The target is a SnoaL-like domain-containing protein from Actinomycetes.

Target sequence: MDAASVMEWVGRYERAWRDDDVTAVERLFTPEAHYLRSPYEPPLVGWQAIRDFWSDDTPFTMRAEPVAVAWPVAVVRAEVRYGGDEPQEYRDLWVLRFADDGRVEHFEEWAYWPGRGYTASSPGAADPTTDEG

Starting minibinder: LREYLLDSMRGYGPRRGVRDKPLMERAADVAERLAKEDPDFAALNRIELGSVAVLAAFRIKREGKEPTDETIEEALREKLEELLRYKAQ

Modelled complex:
């Protein structure tokens, strides 16, 4: 499996996201796939947990490219821009592990967006704020 | 805590976000109350509590439930149970 196959999967993910097609989850992910919304969050495990998360029809544009492919692992860089009610953009790295059938068994997001000062100035896993109110 | 929970739901939401502000505000209020009153929620760190809160909000929107304190608490407890099962593995 090569970079073109990885990007074909990415295209299917994008179409399912754009179409709000929760039925695609079973074609994209293995039955017990781990979906990490960030490196610090507990994973979503399995189709139902991923479907529960799969629920937004906000218009967006996306551009993606493979950064590295060492089968069965790949890293993809994505840039996403939402138009919607609160326009915003973010950049993302997707760390993917594929099963033999071409579905993803591990999906891990590393996302950054403008104006969030977490990583430049904060201790890594430290509480992002000590919120007083 | 409430503002952290709102930021958590908003901060992860841009990629897959639901921008239902009344739902997010009510879910943050209920989660904050449970974190003060319920030992199982009080044991969660802020990242875990934020994850449970955002996933509960997505569940309510996915299922089309009325966002009341009761339905939000039910969803929060379901997501807490899922988290605890994962941690026990």
């Amino acid at each position: 499996m090569d970079a073109a196959s990885v990007m074909e999967w990415v295209g299917r993910y994008e179409r399912a996201w754009r179409d709000d097609d929760v039925t695609a989850v079973e074609r994209l992910f293995t039955p017990e796939a781990h979906y990490l919304r960030s490196p610090y969050e507990p994973p979503l495990v399995g189709w139902q947990a991923i479907r529960d998360f799969w629920s937004d029809d906000t218009p967006f544009t996306m551009r993606a490219e493979p950064v590295a492919v060492a089968w069965p692992v790949a890293v993809v860089r994505a840039e996403v821009r939402y138009g919607g009610d609160e326009p915003q953009e973010y950049r993302d790295l997707w760390v993917l592990r594929f099963a033999d059938d071409g579905r993803v068994e591990h999906f891990e997001e590393w996302a950054y967006w403008p104006g969030r000062g977490y990583t430049a100035s904060s201790p890594g896993a430290a509480d992002p704020t000590t919120d007083e109110g | 805590l409430r503002e952290y929970l709102l930021d958590s739901m908003r901060g992860y939401g841009p990629r897959r976000g639901v921008r239902d502000k009344p739902l997010m505000e009510r879910a943050a209020d209920v989660a904050e109350r449970l974190a003060k009153e319920d030992p199982d929620f009080a044991a969660l760190n802020r990242i875990e509590l934020g994850s449970v809160a955002v996933l509960a909000a997505f569940r309510i929107k996915r299922e089309g439930k009325e966002p009341t304190d009761e339905t939000i608490e039910e969803a929060l407890r379901e997501k807490l149970e899922e988290l605890l099962r994962y941690k026990a593995q």

All structures and binding changes here are computed predictions, not measurements.

The first mutant, leucine 1 to phenylalanine plus tyrosine 86 to histidine, is predicted to bind about as strongly as the start, which remains the working design. Binder position 1 makes no lasting contact either way. In helix 5, His86 trades the tyrosine's contacts with target Pro42 and Pro43 for one with Val45.

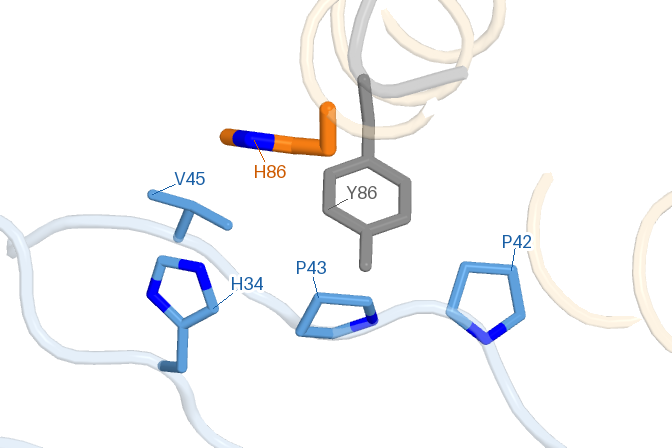
Tyrosine 86 to histidine, with the old side chain gray, the new one orange, and target His34, Pro42, Pro43 and Val45 blue. Only one of the repeated predictions is pictured each time, with dashes for its possible hydrogen bonds; only those that persist from model to model count as bonds in the text.

Predicted binding improves after phenylalanine 58 to alanine, which is carried forward. The helix 4 ring lay against target Phe53, which alanine only grazes, but binder Leu55 now reaches that residue. Removing bulk may let the helix settle better.

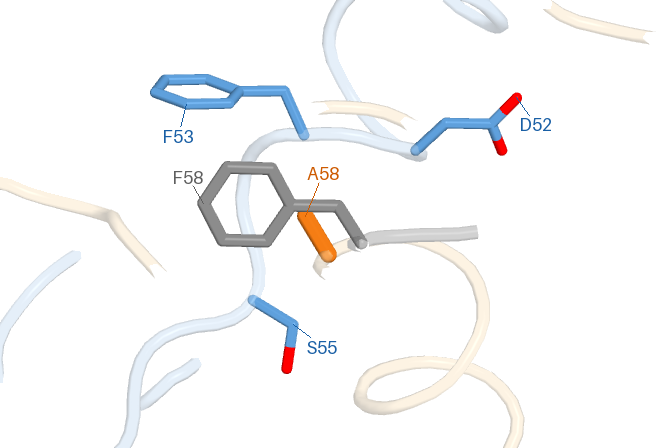
Phenylalanine 58 to alanine, beside target Asp52, Phe53 and Ser55.

Introduced into the working design, glycine 11 to phenylalanine produces no net change in computed binding and is left out. The new ring in the binder's loop meets target Gln88, Trp113 and Arg116, while binder Arg15 stops resting on target Tyr90 and Glu109, so gains and losses may cancel.

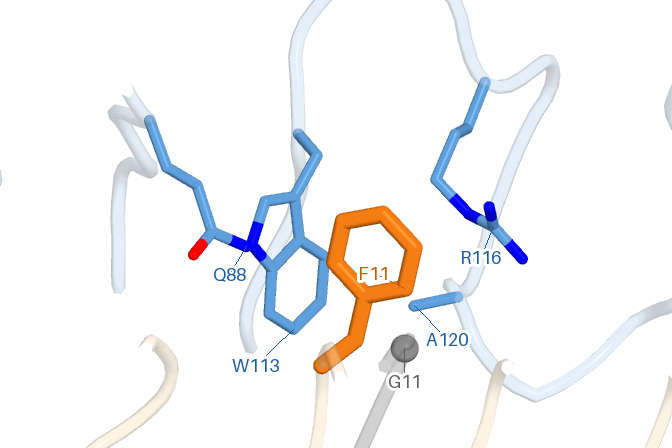
Glycine 11 to phenylalanine, with target Gln88, Trp113, Arg116 and Ala120.

With arginine 59 to tyrosine and leucine 83 to aspartate, the complex is predicted to form far less readily, and both are dropped. Binder Arg59 had a salt bridge to target Asp52, and Leu83 in helix 5 covered target Pro42. A carboxylate would suit that nonpolar ring poorly, but the mutant cannot be placed reliably, and neither substitution is isolated.

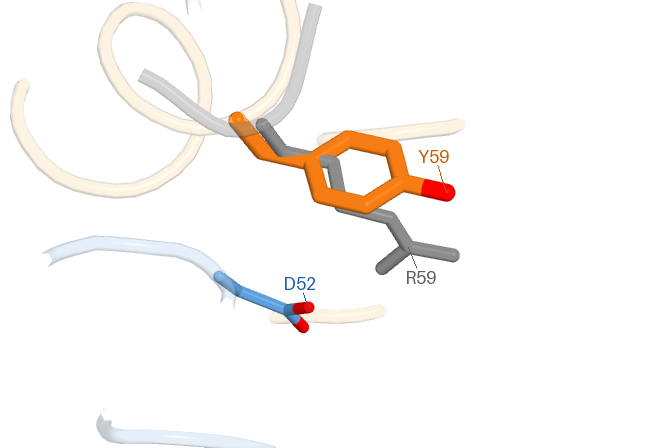
Arginine 59 to tyrosine, with target Asp52.

The calculations indicate that arginine 59 to glutamate disfavors complex formation, so arginine stays. This helix 4 position loses its hold on target Asp52, plausibly because two acids repel. The binder also shifts, breaking the salt bridge from its Arg15 to target Glu109.

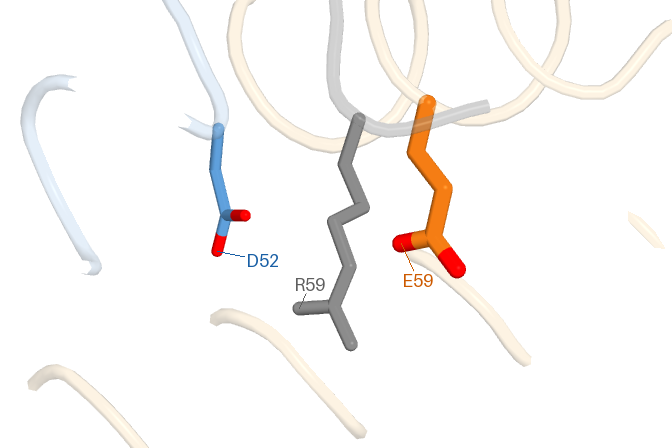
Arginine 59 to glutamate, with target Asp52.

The mutant carrying glutamate 3 to aspartate and arginine 16 to methionine roughly keeps the working design's predicted strength and is not adopted. Position 3, in helix 1, has no consistent partner. Binder Arg16 lay against target Trp17, Phe53 and Trp54, whereas methionine only brushes Phe53. As the binder moves, its Arg15 leaves target Tyr90 and Glu109 for Phe53 and Trp54, perhaps compensating.

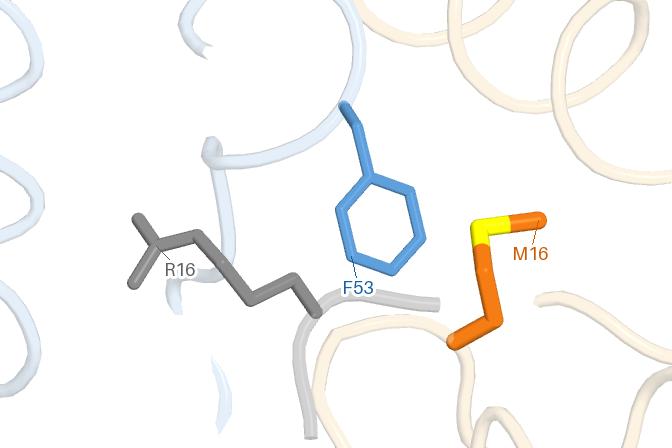
Arginine 16 to methionine near target Phe53, with the old binder overlaid on the new pose.

Modelled binding improves after arginine 16 to glutamine with arginine 59 to tyrosine, and both enter the working design. Binder Gln16 makes no stable contact, and Tyr59 leans on target Asp52 without the salt bridge. The binder repositions, bringing its Pro14 onto target Trp17 and its Arg10 backbone into a hydrogen bond with target Tyr90. Neither substitution can claim the gain alone, but tolerance of Tyr59 here casts suspicion on binder Asp83 in the earlier pair.

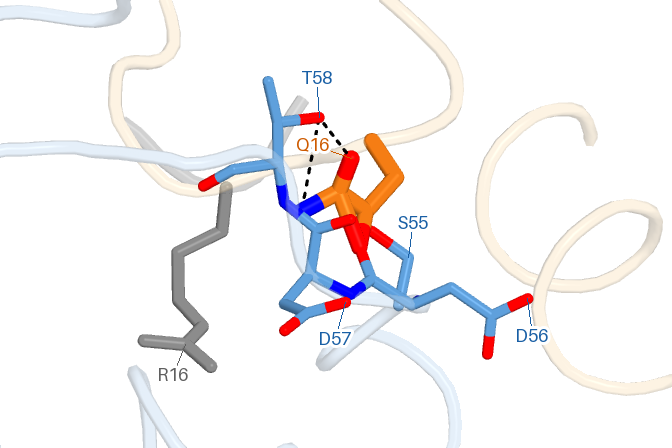
Arginine 16 to glutamine near target Ser55, Asp56, Asp57 and Thr58, with the old binder overlaid on the new pose.

Placed in this design, alanine 58 to methionine produces a large predicted loss and is discarded. Alanine by now sits against target Phe53, while methionine only skims Asp52, Phe53 and Ser55, and the hydrogen bond to target Tyr90 disappears. Together with the phenylalanine result, this suggests room for only a small side chain.

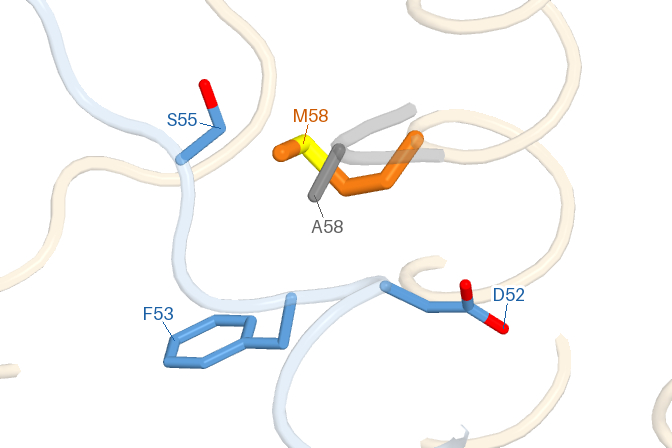
Alanine 58 to methionine, beside target Asp52, Phe53 and Ser55.

With glycine 11 to phenylalanine and tyrosine 12 to serine, the complex is expected to form more readily, and both are kept. Binder Phe11 again lies against target Gln88, Trp113 and Arg116. Serine gives up tyrosine's packing with target Arg37 and Glu41 and its hydrogen bond to Glu41, while binder Arg19 gains one to target Gln88. Since Phe11 alone was neutral earlier, the smaller residue at 12, or the combination, probably helps.

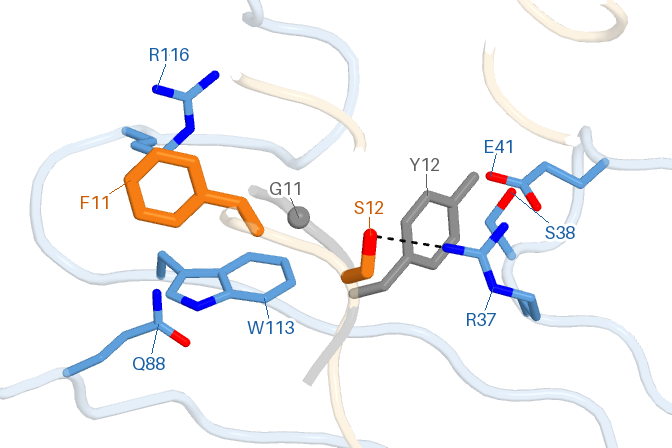
Tyrosine 12 to serine and glycine 11 to phenylalanine, with target Arg37, Glu41, Gln88, Trp113 and Arg116.

By calculation, arginine 46 to tyrosine with valine 54 to methionine strongly disfavors the complex, so neither helix 4 substitution stays. Binder position 46 loses its contact with target Glu132, while 54 still touches target Arg37. The binder shifts, pulling its Pro14 off target Trp17 and its Leu55 off target Phe53. Either the lost charge or methionine's extra length could be responsible.

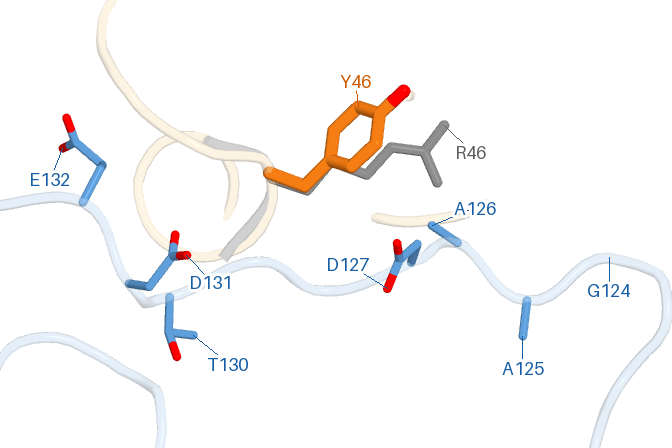
Arginine 46 to tyrosine, with target Asp127, Thr130, Asp131 and Glu132.

The glutamate 78 to tyrosine mutant gains predicted binding strength and becomes the working design. The helix 5 glutamate had no regular partner, but tyrosine both rests on target Asp52 and hydrogen bonds to it, and binder Lys79 now packs there too. Replacing an acid with a neutral hydrogen bond donor likely suits this acidic spot.

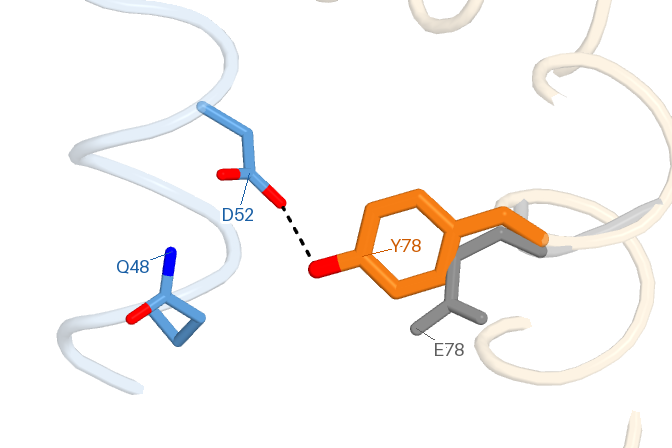
Glutamate 78 to tyrosine, beside target Gln48 and Asp52.

Computed binding is essentially unchanged after serine 12 to alanine, so serine remains. Serine hydrogen bonds to target Arg37, and alanine does so through its backbone. The hydroxyl therefore seems dispensable, although binder Pro14 loses contact with target Tyr13 and Trp94.

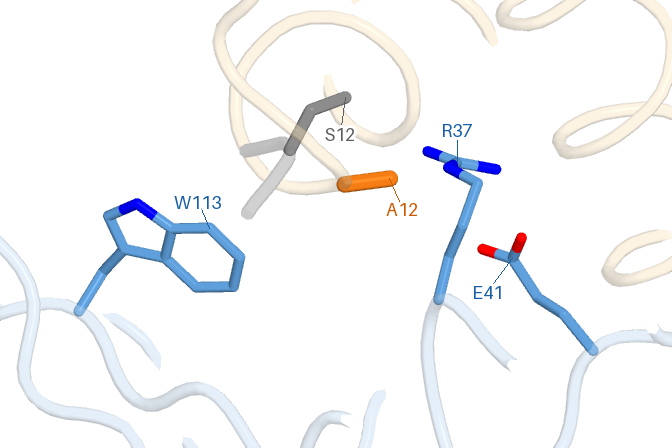
Serine 12 to alanine, with target Arg37, Glu41 and Trp113.

Reverting phenylalanine 11 to glycine produces no net change in predicted binding, and the working design keeps Phe11. The ring's contacts with target Trp113 and Arg116 give way to glancing ones with Tyr90, Glu109 and Ala111. That this costs so little points to position 12 as the likelier source of the earlier paired gain.

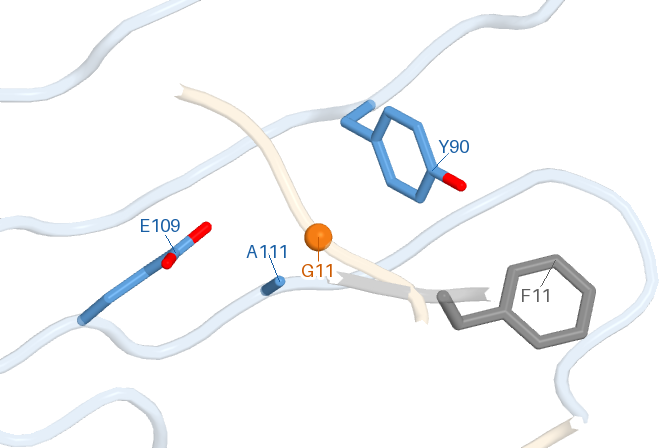
Phenylalanine 11 to glycine near target Tyr90, Glu109 and Ala111, with the old binder overlaid on the new pose.

With phenylalanine 11 to tyrosine and glutamate 48 to glycine, the modelled complex forms far less readily, and the pair is set aside. Binder Phe11 lay on target Trp113 and Arg116, and binder Glu48 hardly reached target Pro42. The mutant has no trustworthy placement, so contacts cannot explain the loss. Glycine might destabilize helix 4, though the added hydroxyl cannot be ruled out.

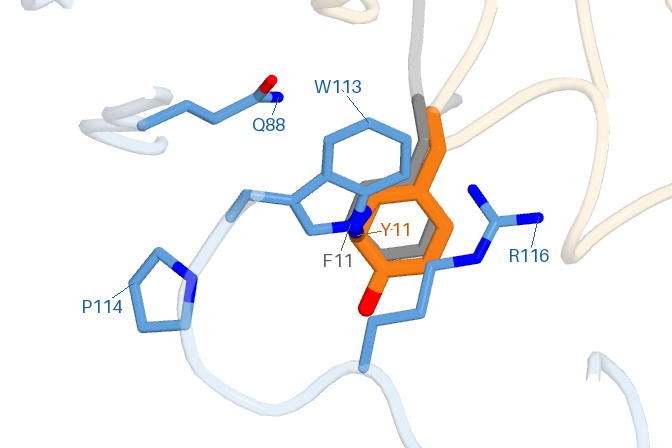
Phenylalanine 11 to tyrosine, with target Gln88, Trp113, Pro114 and Arg116.

The calculations indicate that arginine 62 to leucine disfavors binding, and it is not retained. At this helix 4 position, leucine preserves packing with target Val22, Asp52 and Ser55, but loses the salt bridge to Asp20 and the hydrogen bond to the Trp54 backbone. Those polar links appear to matter beyond simply filling the space.

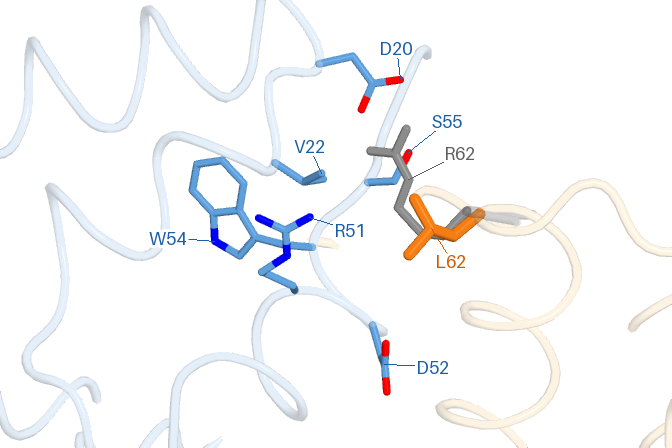
Arginine 62 to leucine, among target Asp20, Val22, Asp52, Trp54 and Ser55.

The mutant combining glutamine 16 to phenylalanine and arginine 62 to glutamate loses predicted strength against the working design and is dropped. Binder Phe16, like glutamine, scarcely reaches target Phe53. Binder Glu62 loses the same polar links as leucine, plus contact with target Val22, and the binder's Pro14 and Arg15 lose contacts with target Tyr13. Charge reversal near target Asp20 and Asp52 is a plausible cause, though it is not tested alone.

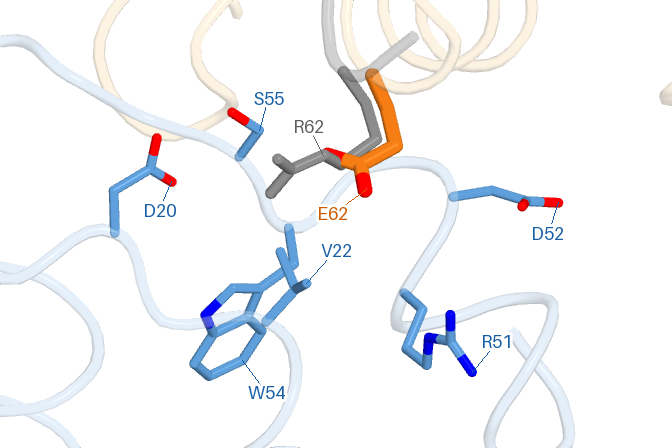
Arginine 62 to glutamate, among target Asp20, Val22, Asp52, Trp54 and Ser55.

The best design overall carries Phe11, Ser12, Gln16, Ala58, Tyr59 and Tyr78, and is predicted to bind far better than the start, with a confidently modelled interface.

Final sequence: LREYLLDSMRFSGPRQGVRDKPLMERAADVAERLAKEDPDFAALNRIELGSVAVLAAAYIKREGKEPTDETIEEALRYKLEELLRYKAQ

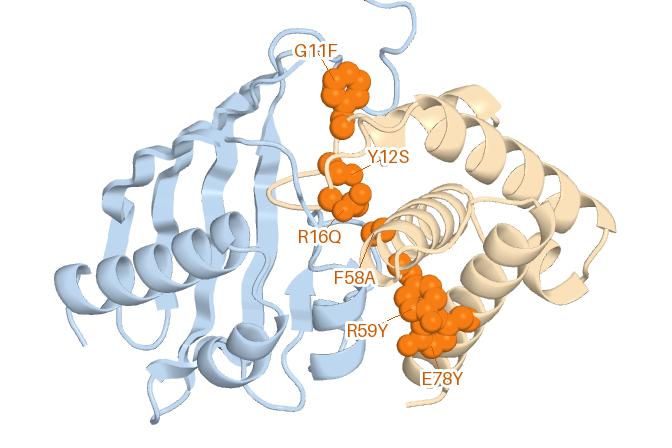
The whole final complex, with the target pale blue, the binder pale orange, and side chains that differ from the start as orange spheres.

The predictions favor a binder that fits a loop against this target's aromatic residues and lays two helices alongside. In the loop, Pro14 contacts target Tyr13, Trp17, Tyr90 and Trp94, and binder Arg15 hydrogen bonds to target Tyr13 and Tyr35, though neither position was varied. A small residue, serine or alanine, suits binder position 12, while 11 accepts glycine or phenylalanine and 16 need not be arginine.

On the helices, the favored arrangement has small Ala58 and nonpolar Leu55 against target Phe53, arginine at 62 reaching target Asp20, and binder Tyr59, Tyr78 and Lys79 around target Asp52. Binder Ile47, Ser51, Leu83 and Tyr86 cover the target loop from Tyr40 to Val45. The predictions argue against bulk at binder position 58, an acid at 59 and replacing Arg62. On the weaker evidence of paired substitutions, they also discourage aspartate at 83, glycine at 48, and tyrosine at 46 together with methionine at 54.